The target was a surface-adhesin protein E-like domain-containing protein from Nitrosomonadales. Its site combined a stretch of hydrophobic strand with neighbouring loops and one face of a helix.

Target sequence: MKKLLVALFFIMFSSNTLAEWVLVQAGKESNEYIDSATIQSSGNLVKMWSLTNISKNIKNIKLGEKSFTIKAIHEYDCKEHKSRALFIAWYNDYMGTGRIVRSSETPNAKWRNIKLDIRKASWKIACGK

Starting antibody Fv: VH: QVQLQESGPGLVAPSQSLSITCTVSGFTSTISPMNWVRQPPGKGLEWLGMITWLGDTYYNSALKSRLSISKDNSKSQVFLKMNSLHTDDTARYYCARGRSAYFGYWGQGTTVTVSS VL: DIVLTQSPASLSASVGETVTITCRASGNINSLLAWYQQKQGKSPQLLVYYASRLADGVPSRFSGSGSGTQYSLKINSLQPDDFGSYYCQHLYSPPFTFGGGTKLEIK

Predicted complex (target, then binder):
């Protein structure tokens, strides 16, 4: 059920356009975006797509092809201030415009305390704080 | 309908500070990064900086020491401050709403003249 | 910082002509390049984003192309309303610098 719902969610949101992403954090090695139009709420739990462009010096040669973008669905617990990644996909072109070269589905991922600034930012956006 | 409106001082003396306000209307949210761009008379566009929803700021490298961008999300306002003005800071100052691939909404701009 | 070198700086052309404006980036910007038109006394208006995608309402006689470090804006069959200034901008990573501009004048 959860795995099927996550898969259907990905299919229904696979048409994210380049114009929908907004920059949340820029760094030397990566730029972080979210798409607030992908927010889906169920009680205290909120899902939202994020995108990480690898913009400098990080080589992902280990995957056999260079990986330029990571798209993910994160789930946020707005009451307990925790997050988890439900889906991660690596794309071989910038802004997720190429093909997926690796993906991971973790519908039962362990909840983690939010420590990273980007996850704190995304939690605030997703939870309307 | 989205609108951005700049409000500034018009005329400012050299060595003083410039403060400009950008007011966003027609949206219920300012999640998109807000940018400042200027254009001296008869010259091109120069990006000054931006502020993200969380308040992280990024600045034009040459002007970084004189610039400060801040915002008030509750009023849907973004502020530009520039210190130590020179006459070559005379320009039309725009705010613009940023997306990943372009600036889609621009204010009308406000002209600031730096003169003794 | 990525520098955009836009050429030509000015251009005279007649109605009905086809013109091309170029924008060269000092580093790979992965097609995160926008083109704007600015008419005298007005705010810039988006023409093209992501190098080749037309903004809503822009006539199809405008087209953008390019990748990596080399980009172009082509205007087919110039109309009187097309005269003004044109700017490229990258949105690869801050600072989001602009090209120097191209002033397109009626001959």
């Amino acid at each position: 059920m959860k795995k099927l719902l996550v898969a259907l969610f990905f299919i229904m949101f696979s048409s994210n356009t380049l114009a929908e992403w907004v920059l949340v954090q820029a760094g030397k090695e990566s730029n972080e975006y979210i798409d607030s139009a992908t927010i889906q709420s169920s009680g205290n739990l909120v899902k939202m797509w994020s995108l990480t462009n690898i913009s400098k010096n990080i080589k992902n040669i280990k995957l056999g092809e260079k990986s330029f973008t990571i798209k993910a669905i994160h789930e946020y617990d707005c009451k307990e201030h925790k997050s988890r990644a439900l889906f991660i996909a690596w794309y071989n072109d910038y802004m997720g415009t190429g093909r997926i070269v690796r993906s991971s589905e973790t519908p039962n991922a362990k909840w983690r305390n939010i420590k990273l600034d980007i996850r704190k930012a995304s939690w605030k956006i997703a939870c309307g704080k | 309908q989205v609108q951005l409106q700049e409000s500034g001082p018009g005329l400012v003396a050299p060595s003083q500070s410039l403060s400009i306000t950008c007011t966003v209307s027609g949206f219920t949210s300012t999640i998109s990064p807000m940018n400042w761009v200027r254009q001296p008379p008869g010259k091109g566009l120069e990006w000054l900086g931006m502020i993200t929803w969380l308040g992280d700021t990024y600045y034009n490298s040459a002007l970084k020491s004189r610039l400060s961008i801040s915002k008030d999300n509750s009023k849907s306002q973004v502020f530009l401050k520039m210190n130590s003005l020179h006459t070559d800071d005379t320009a039309r100052y725009y705010c613009a709403r940023g997306r990943s691939a372009y600036f889609g909404y621009w204010g009308q701009g406000t002209t600031v003249t730096v003169s003794s | 910082d990525i520098v955009l070198t836009q050429s030509p700086a000015s251009l005279s052309a007649s109605v009905g002509e086809t013109v091309t404006i170029t924008c060269r980036a000092s580093g790979n910007i992965n097609s995160l390049l926008a083109w704007y038109q600015q008419k005298q006394g007005k705010s810039p208006q988006l023409l093209v984003y992501y190098a080749s995608r037309l903004a809503d309402g822009v006539p199809s006689r405008f087209s953008g192309s390019g990748s990596g470090t080399q980009y172009s804006l082509k205007i087919n069959s110039l109309q009187p309303d097309d005269f003004g200034s044109y700017y490229c901008q990258h949105l690869y990573s801050p600072p989001f610098t602009f090209g120097g501009g191209t002033k397109l004048e009626i001959k």

The structures and effects on binding described here were all computed, and none was measured. Residues are numbered sequentially along each chain.

In the starting model, heavy Pro33, Met50 and Thr52 covered target Leu23 and Val24 on the strand, while heavy Trp53 and Leu54 reached the helix. The light chain met the loop bearing target Tyr94 and Met95. Each candidate was built on the best design so far, called the reference, and compared with it.

## Candidate 1

With heavy T52L and G55D, the antibody was predicted to associate more readily than the starting design. Heavy Thr52 had rested on target Val24, whereas leucine reached Leu23 and Gln25. Next door, heavy Trp53 exchanged target Lys124 for Ile34 and Ser36. Heavy position 55 made no lasting contact before or after, so the longer nonpolar side chain at 52 was the likelier cause. Both mutations were carried forward.

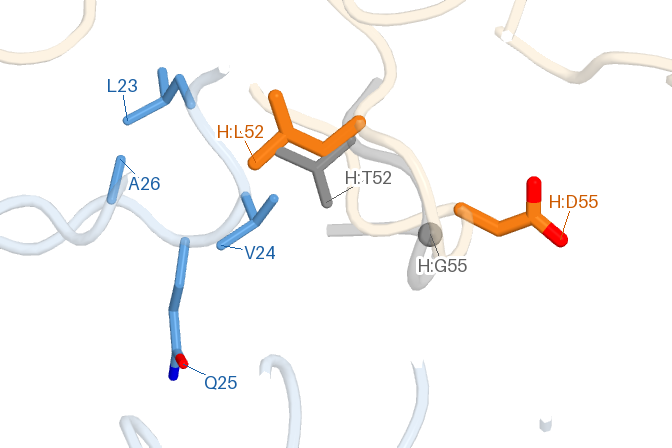
Heavy T52L and G55D beside target Leu23 to Ala26, with old side chains gray, new ones orange and target residues blue. Each close-up shows one of several predicted models, with close polar atoms joined by dashes; a bond that most other predictions lack is treated as absent in the text.

## Candidate 2

The light N30F and S93G variant showed essentially unchanged predicted binding. Light Phe30 lay against target Tyr94 as asparagine had, but could not keep the hydrogen bond to target Ser67. Light position 93 only grazed target Asn31 as either serine or glycine, so little seemed at stake there. The reference stood.

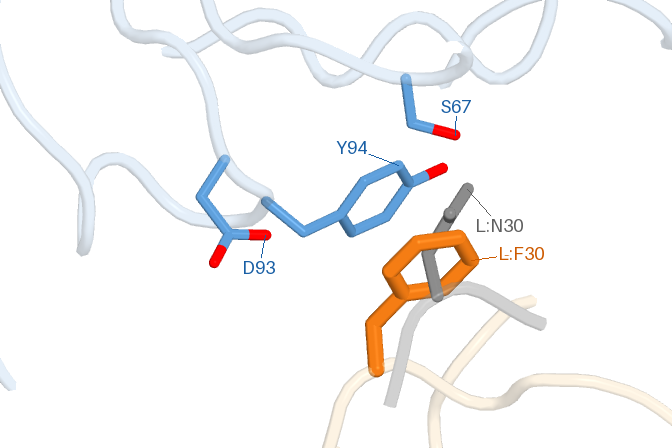
Light N30F with target Ser67, Asp93 and Tyr94.

## Candidate 3

The computed consequence of heavy L52V and light N30L was weakened binding. The shorter valine touched target Val24 in place of Leu23 and Gln25, and heavy Trp53 lost target Ile34 and Ser36, which suggested that reach mattered. Light Leu30 stayed on target Tyr94 without the bond to Ser67. Neither mutation was kept.

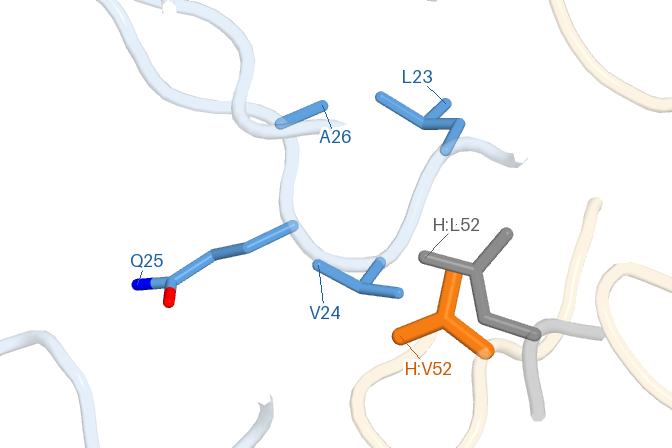
Heavy L52V with target Leu23 to Ala26.

## Candidate 4

A candidate carrying heavy L52T and light S93G was expected to associate less readily than the reference. The restored threonine only brushed target Val24, and heavy Trp53 again left target Ile34 and Ser36. Since light position 93 kept its marginal contact, the loss of leucine was the more plausible cause. The pair was dropped.

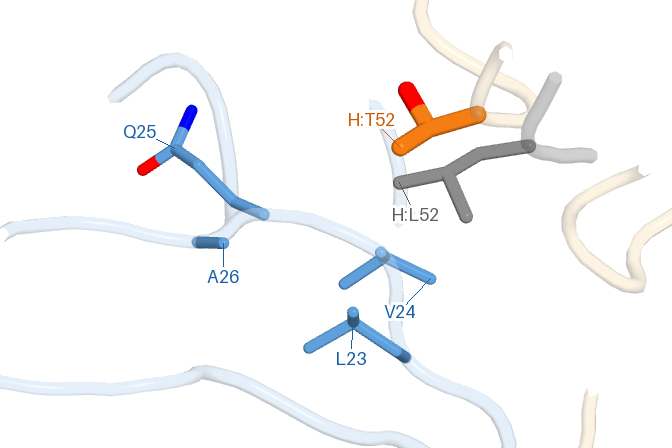
Heavy L52T with target Leu23 to Ala26.

## Candidate 5

The heavy G98Q and light N30F variant showed better predicted binding. Glutamine added faint contacts with target Leu23 and Tyr33 where glycine had no steady ones. Around it, heavy Arg97 gained a salt bridge to target Glu20 and heavy Ser100 a backbone hydrogen bond with target Trp21, although heavy Arg99 lost target Val22 and Leu23. Light Phe30 again kept target Tyr94 and gave up Ser67. Its neutral showing in candidate 2 pointed toward the rearranged heavy loop, without proving the case. This candidate became the reference.

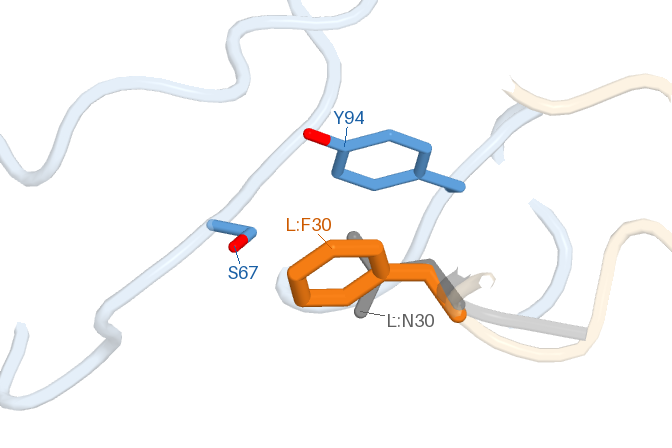
Light N30F with target Ser67 and Tyr94.

## Candidate 6

Heavy S100Y together with light R53S weakened the modelled binding. Tyrosine lay against target Trp21 and kept the bond between the backbones, but lost serine's additional hydrogen bond to that residue. Light Ser53 gave up arginine's glancing contact with target Thr97. Either loss could have mattered, and neither mutation was retained.

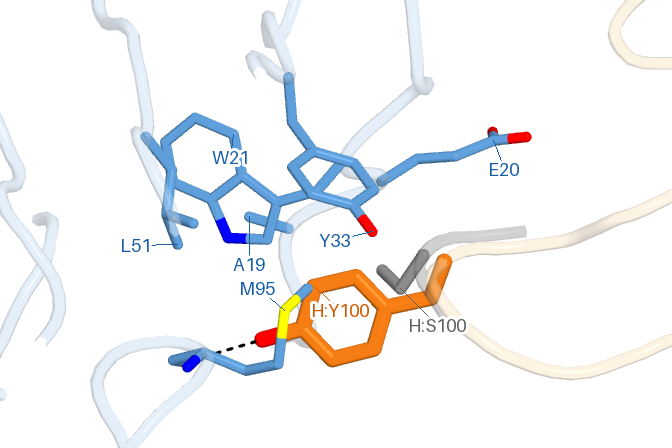
Heavy S100Y with target residues including Glu20, Trp21, Tyr33 and Met95.

## Candidate 7

With light I29S and P94Y, the antibody was predicted to associate more readily than the reference. Proline had touched only target Ala26. Tyrosine extended along Ala26, Gly27 and Lys28, adding a backbone hydrogen bond with the last, while light Leu32 gained target Met95. Light position 29 remained out of steady contact, so wider coverage of the target loop probably explained the gain. Both mutations entered the reference.

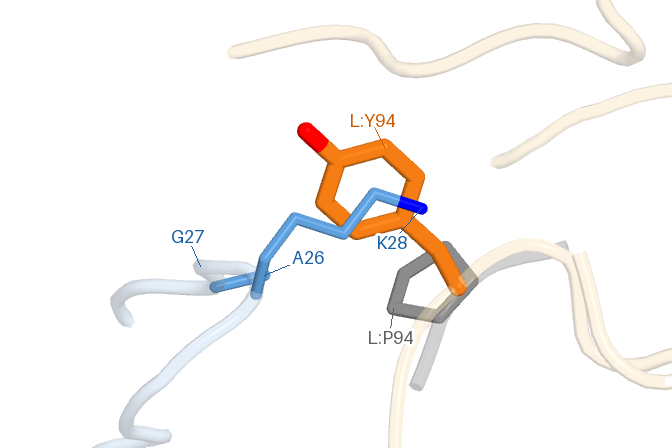
Light P94Y with target Ala26, Gly27 and Lys28.

## Candidate 8

The heavy P33V and L54W variant showed poorer predicted binding. Valine kept target Leu23 but lost Val22, and tryptophan kept target Ala121 and Ile125 but lost Lys124. Heavy Leu52 and Trp53 also shed strand contacts, which gains elsewhere apparently failed to offset. The reference was unchanged.

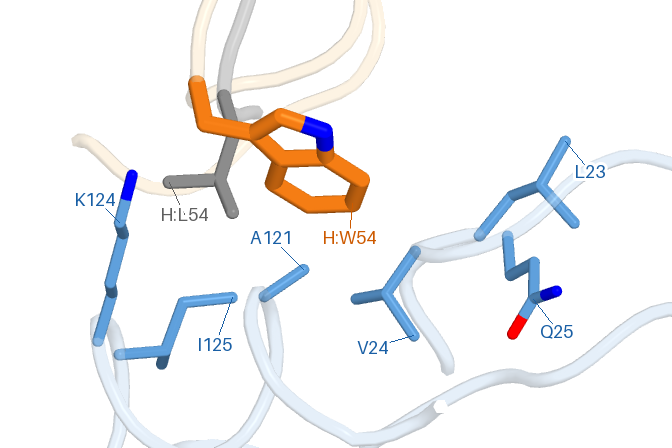
Heavy L54W with target Leu23 to Gln25, Ala121, Lys124 and Ile125.

## Candidate 9

The computed consequence of heavy L52I and light R53S was greatly weakened binding. Heavy Leu52 had by now spanned target Leu23, Val24 and Gln25, but isoleucine reached only Val24, and heavy Pro33 and Trp53 both lost target Val22. Like valine and threonine, isoleucine branches next to the backbone, a shape that seemed ill suited here. Light Ser53 also lost target Thr97 and may have shared the cost. Both were discarded.

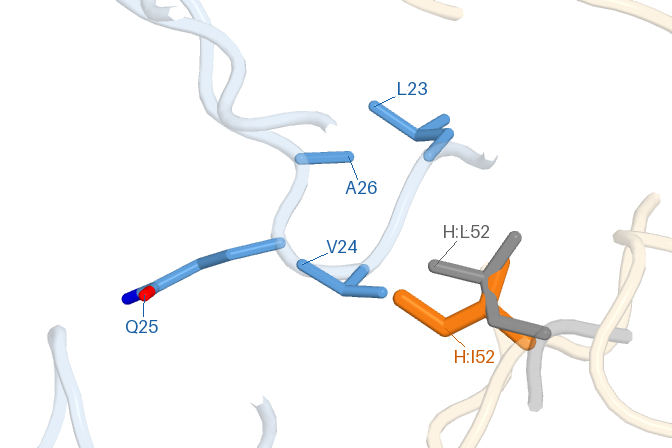
Heavy L52I with target Leu23 to Ala26.

## Candidate 10

A candidate carrying heavy L52T and S100P was expected to associate far less readily than the reference. Threonine once more barely reached target Val24. Proline rested on target Trp21 but, having neither an amide hydrogen nor a hydroxyl, made neither of serine's hydrogen bonds. Weakening two anchors at once may explain the size of the decline. The reference stood.

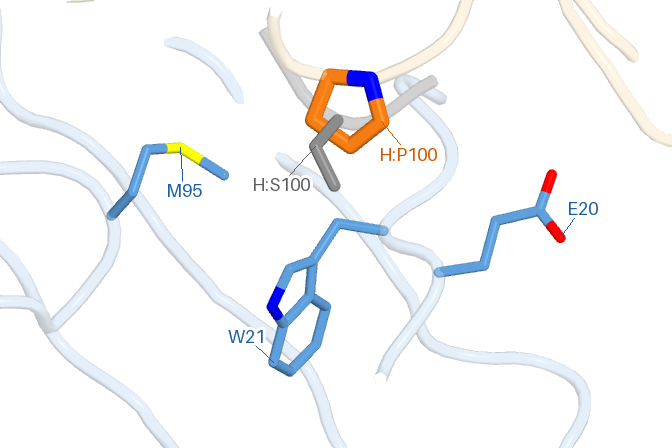
Heavy S100P with target Glu20, Trp21 and Met95.

## Candidate 11

The heavy S100G and light S93G variant showed about the same predicted binding as the reference. Heavy Gly100 preserved the backbone pairing with target Trp21, and light Gly93 still grazed target Asn31. The hydroxyl of heavy Ser100 thus appeared dispensable, leaving tyrosine's bulk or light R53S as likelier explanations for candidate 6. Neither glycine was adopted.

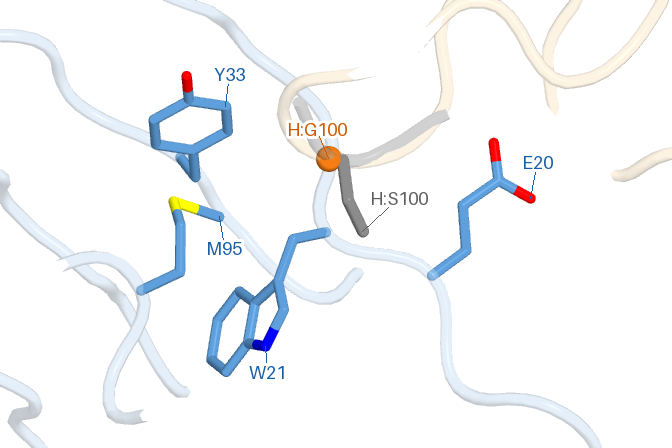
Heavy S100G with target Glu20, Trp21, Tyr33 and Met95.

## Candidate 12

Light L91F together with Y92F roughly preserved the modelled binding. Light position 91 lost only a faint touch on target Tyr33. Light Phe92 gave up hydrogen bonds to the backbone of target Ile54 and Ser55, yet kept its backbone bond to Asn31 and its packing against Ser55 and Tyr94 of the target. The ring seemed to matter more than its hydroxyl. The reference remained in place.

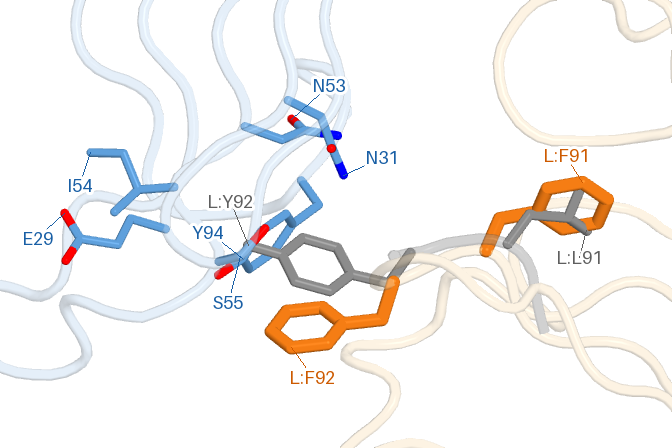
Light L91F and Y92F with target residues including Asn31, Ile54, Ser55 and Tyr94.

## Candidate 13

With heavy A101L and light Y94H, the antibody was predicted to associate less readily than the reference. Leucine contacted target Met95 as alanine had. The smaller, more polar histidine only skimmed target Ala26 and lost Gly27 and Lys28, consistent with a need to cover that loop. Heavy Leu52 and Trp53 lost contacts too, so the cause may not have been purely local. The pair was set aside.

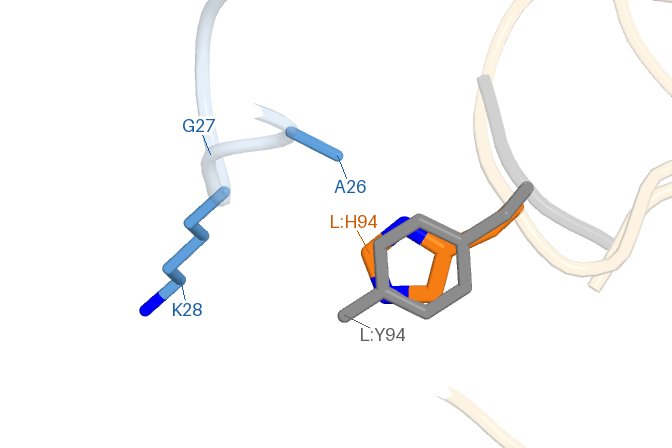
Light Y94H with target Ala26, Gly27 and Lys28.

## Candidate 14

The heavy P33F and light Y92F variant showed far poorer predicted binding, in a different pose. Heavy Phe33 lay on target Val24 instead of Val22 and Leu23, and light Phe92 moved to target Tyr33 and Met95. Because Y92F had been tolerated in candidate 12, the large ring replacing proline was the probable disturbance. The reference was retained.

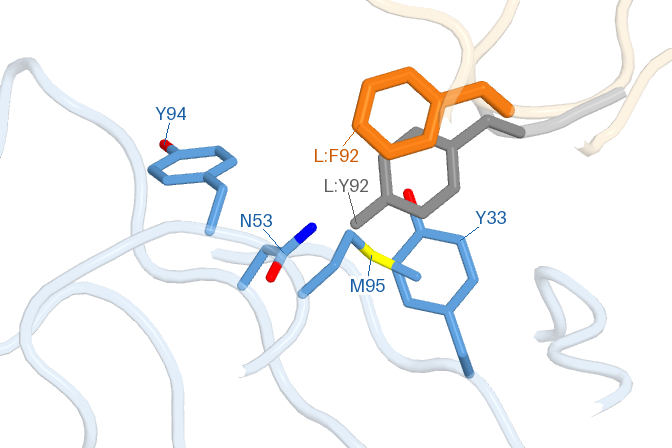
Light Y92F with target Tyr33, Asn53, Tyr94 and Met95, the old binder laid onto the new pose.

## Candidate 15

The computed consequence of heavy Y58I and light F30V was weakened binding. Isoleucine lost tyrosine's hydrogen bond to the backbone of target Ala26 and scarcely touched that residue, while valine barely reached target Tyr94. Both replaced a ring with a shorter branched side chain, and their effects could not be separated. Neither was kept.

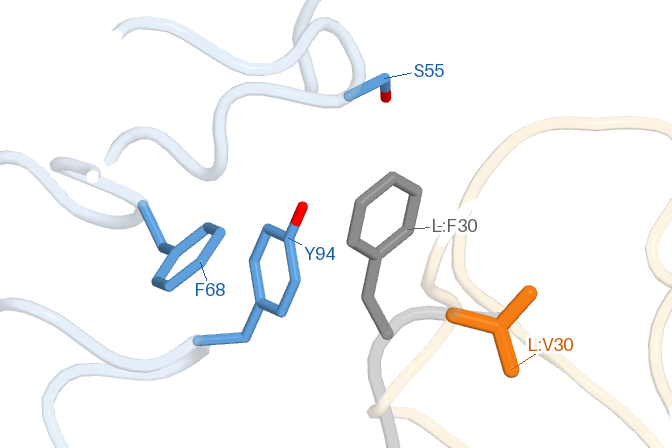
Light F30V with target Ser55, Phe68 and Tyr94.

## Candidate 16

A candidate carrying heavy P33W and light Y92T was expected to associate far less readily than the reference, and its pose changed. Tryptophan reached target Val22, Val24 and Ile125 but left Leu23. Threonine lost the packing against target Ser55 and Tyr94, making only a backbone bond to Tyr33. Crowding at heavy 33 again seemed likely, perhaps compounded by the missing ring at light 92. Both were discarded.

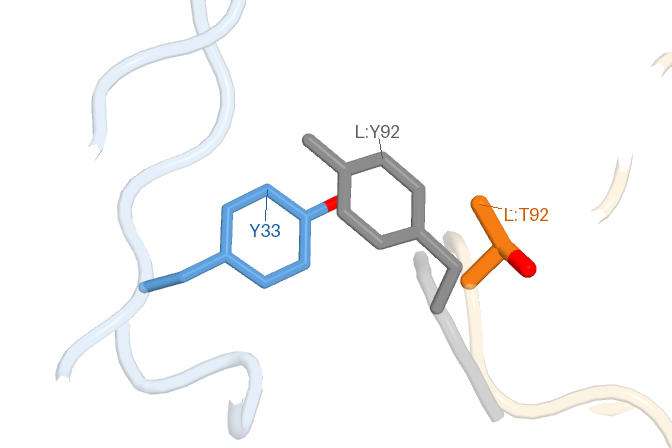
Light Y92T with target Tyr33, the old binder laid onto the new pose.

## The resulting design

Candidate 7 was the best overall, carrying heavy T52L, G55D and G98Q with light I29S, N30F and P94Y. It was predicted to bind far better than the start, with a confidently modelled interface.

Final sequence: VH: QVQLQESGPGLVAPSQSLSITCTVSGFTSTISPMNWVRQPPGKGLEWLGMILWLDDTYYNSALKSRLSISKDNSKSQVFLKMNSLHTDDTARYYCARQRSAYFGYWGQGTTVTVSS VL: DIVLTQSPASLSASVGETVTITCRASGNSFSLLAWYQQKQGKSPQLLVYYASRLADGVPSRFSGSGSGTQYSLKINSLQPDDFGSYYCQHLYSYPFTFGGGTKLEIK

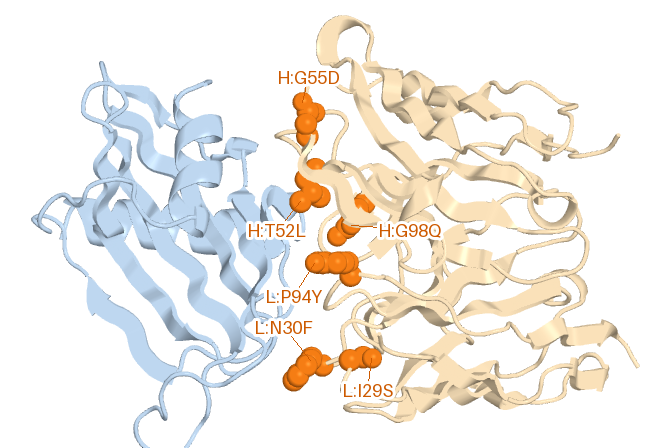
The whole final complex, with the target pale blue, the binder pale orange and side chains that differ from the start as orange spheres.

## What the predictions favored

The predictions favored a closely fitted hydrophobic cover over target Val22 to Gln25 and the adjacent helix: compact proline at heavy 33, leucine at 52, tryptophan at 53 and leucine at 54. Tyrosines at heavy 58 and light 94 extended the interface over target Ala26 to Lys28, while rings at light 30 and 92 met target Tyr94. Either tyrosine or phenylalanine served at light 92. At heavy 100, a small residue able to pair its backbone with target Trp21 sufficed, in a loop that also carried Gln98 and the salt bridge from heavy Arg97 to target Glu20.

The clearest things to avoid were large aromatics at heavy 33 and beta-branched residues at heavy 52. Proline or tyrosine at heavy 100, serine at light 53, histidine at light 94 and smaller replacements at heavy 58 and light 30 also accompanied poorer predicted binding, though each was tested only alongside another mutation.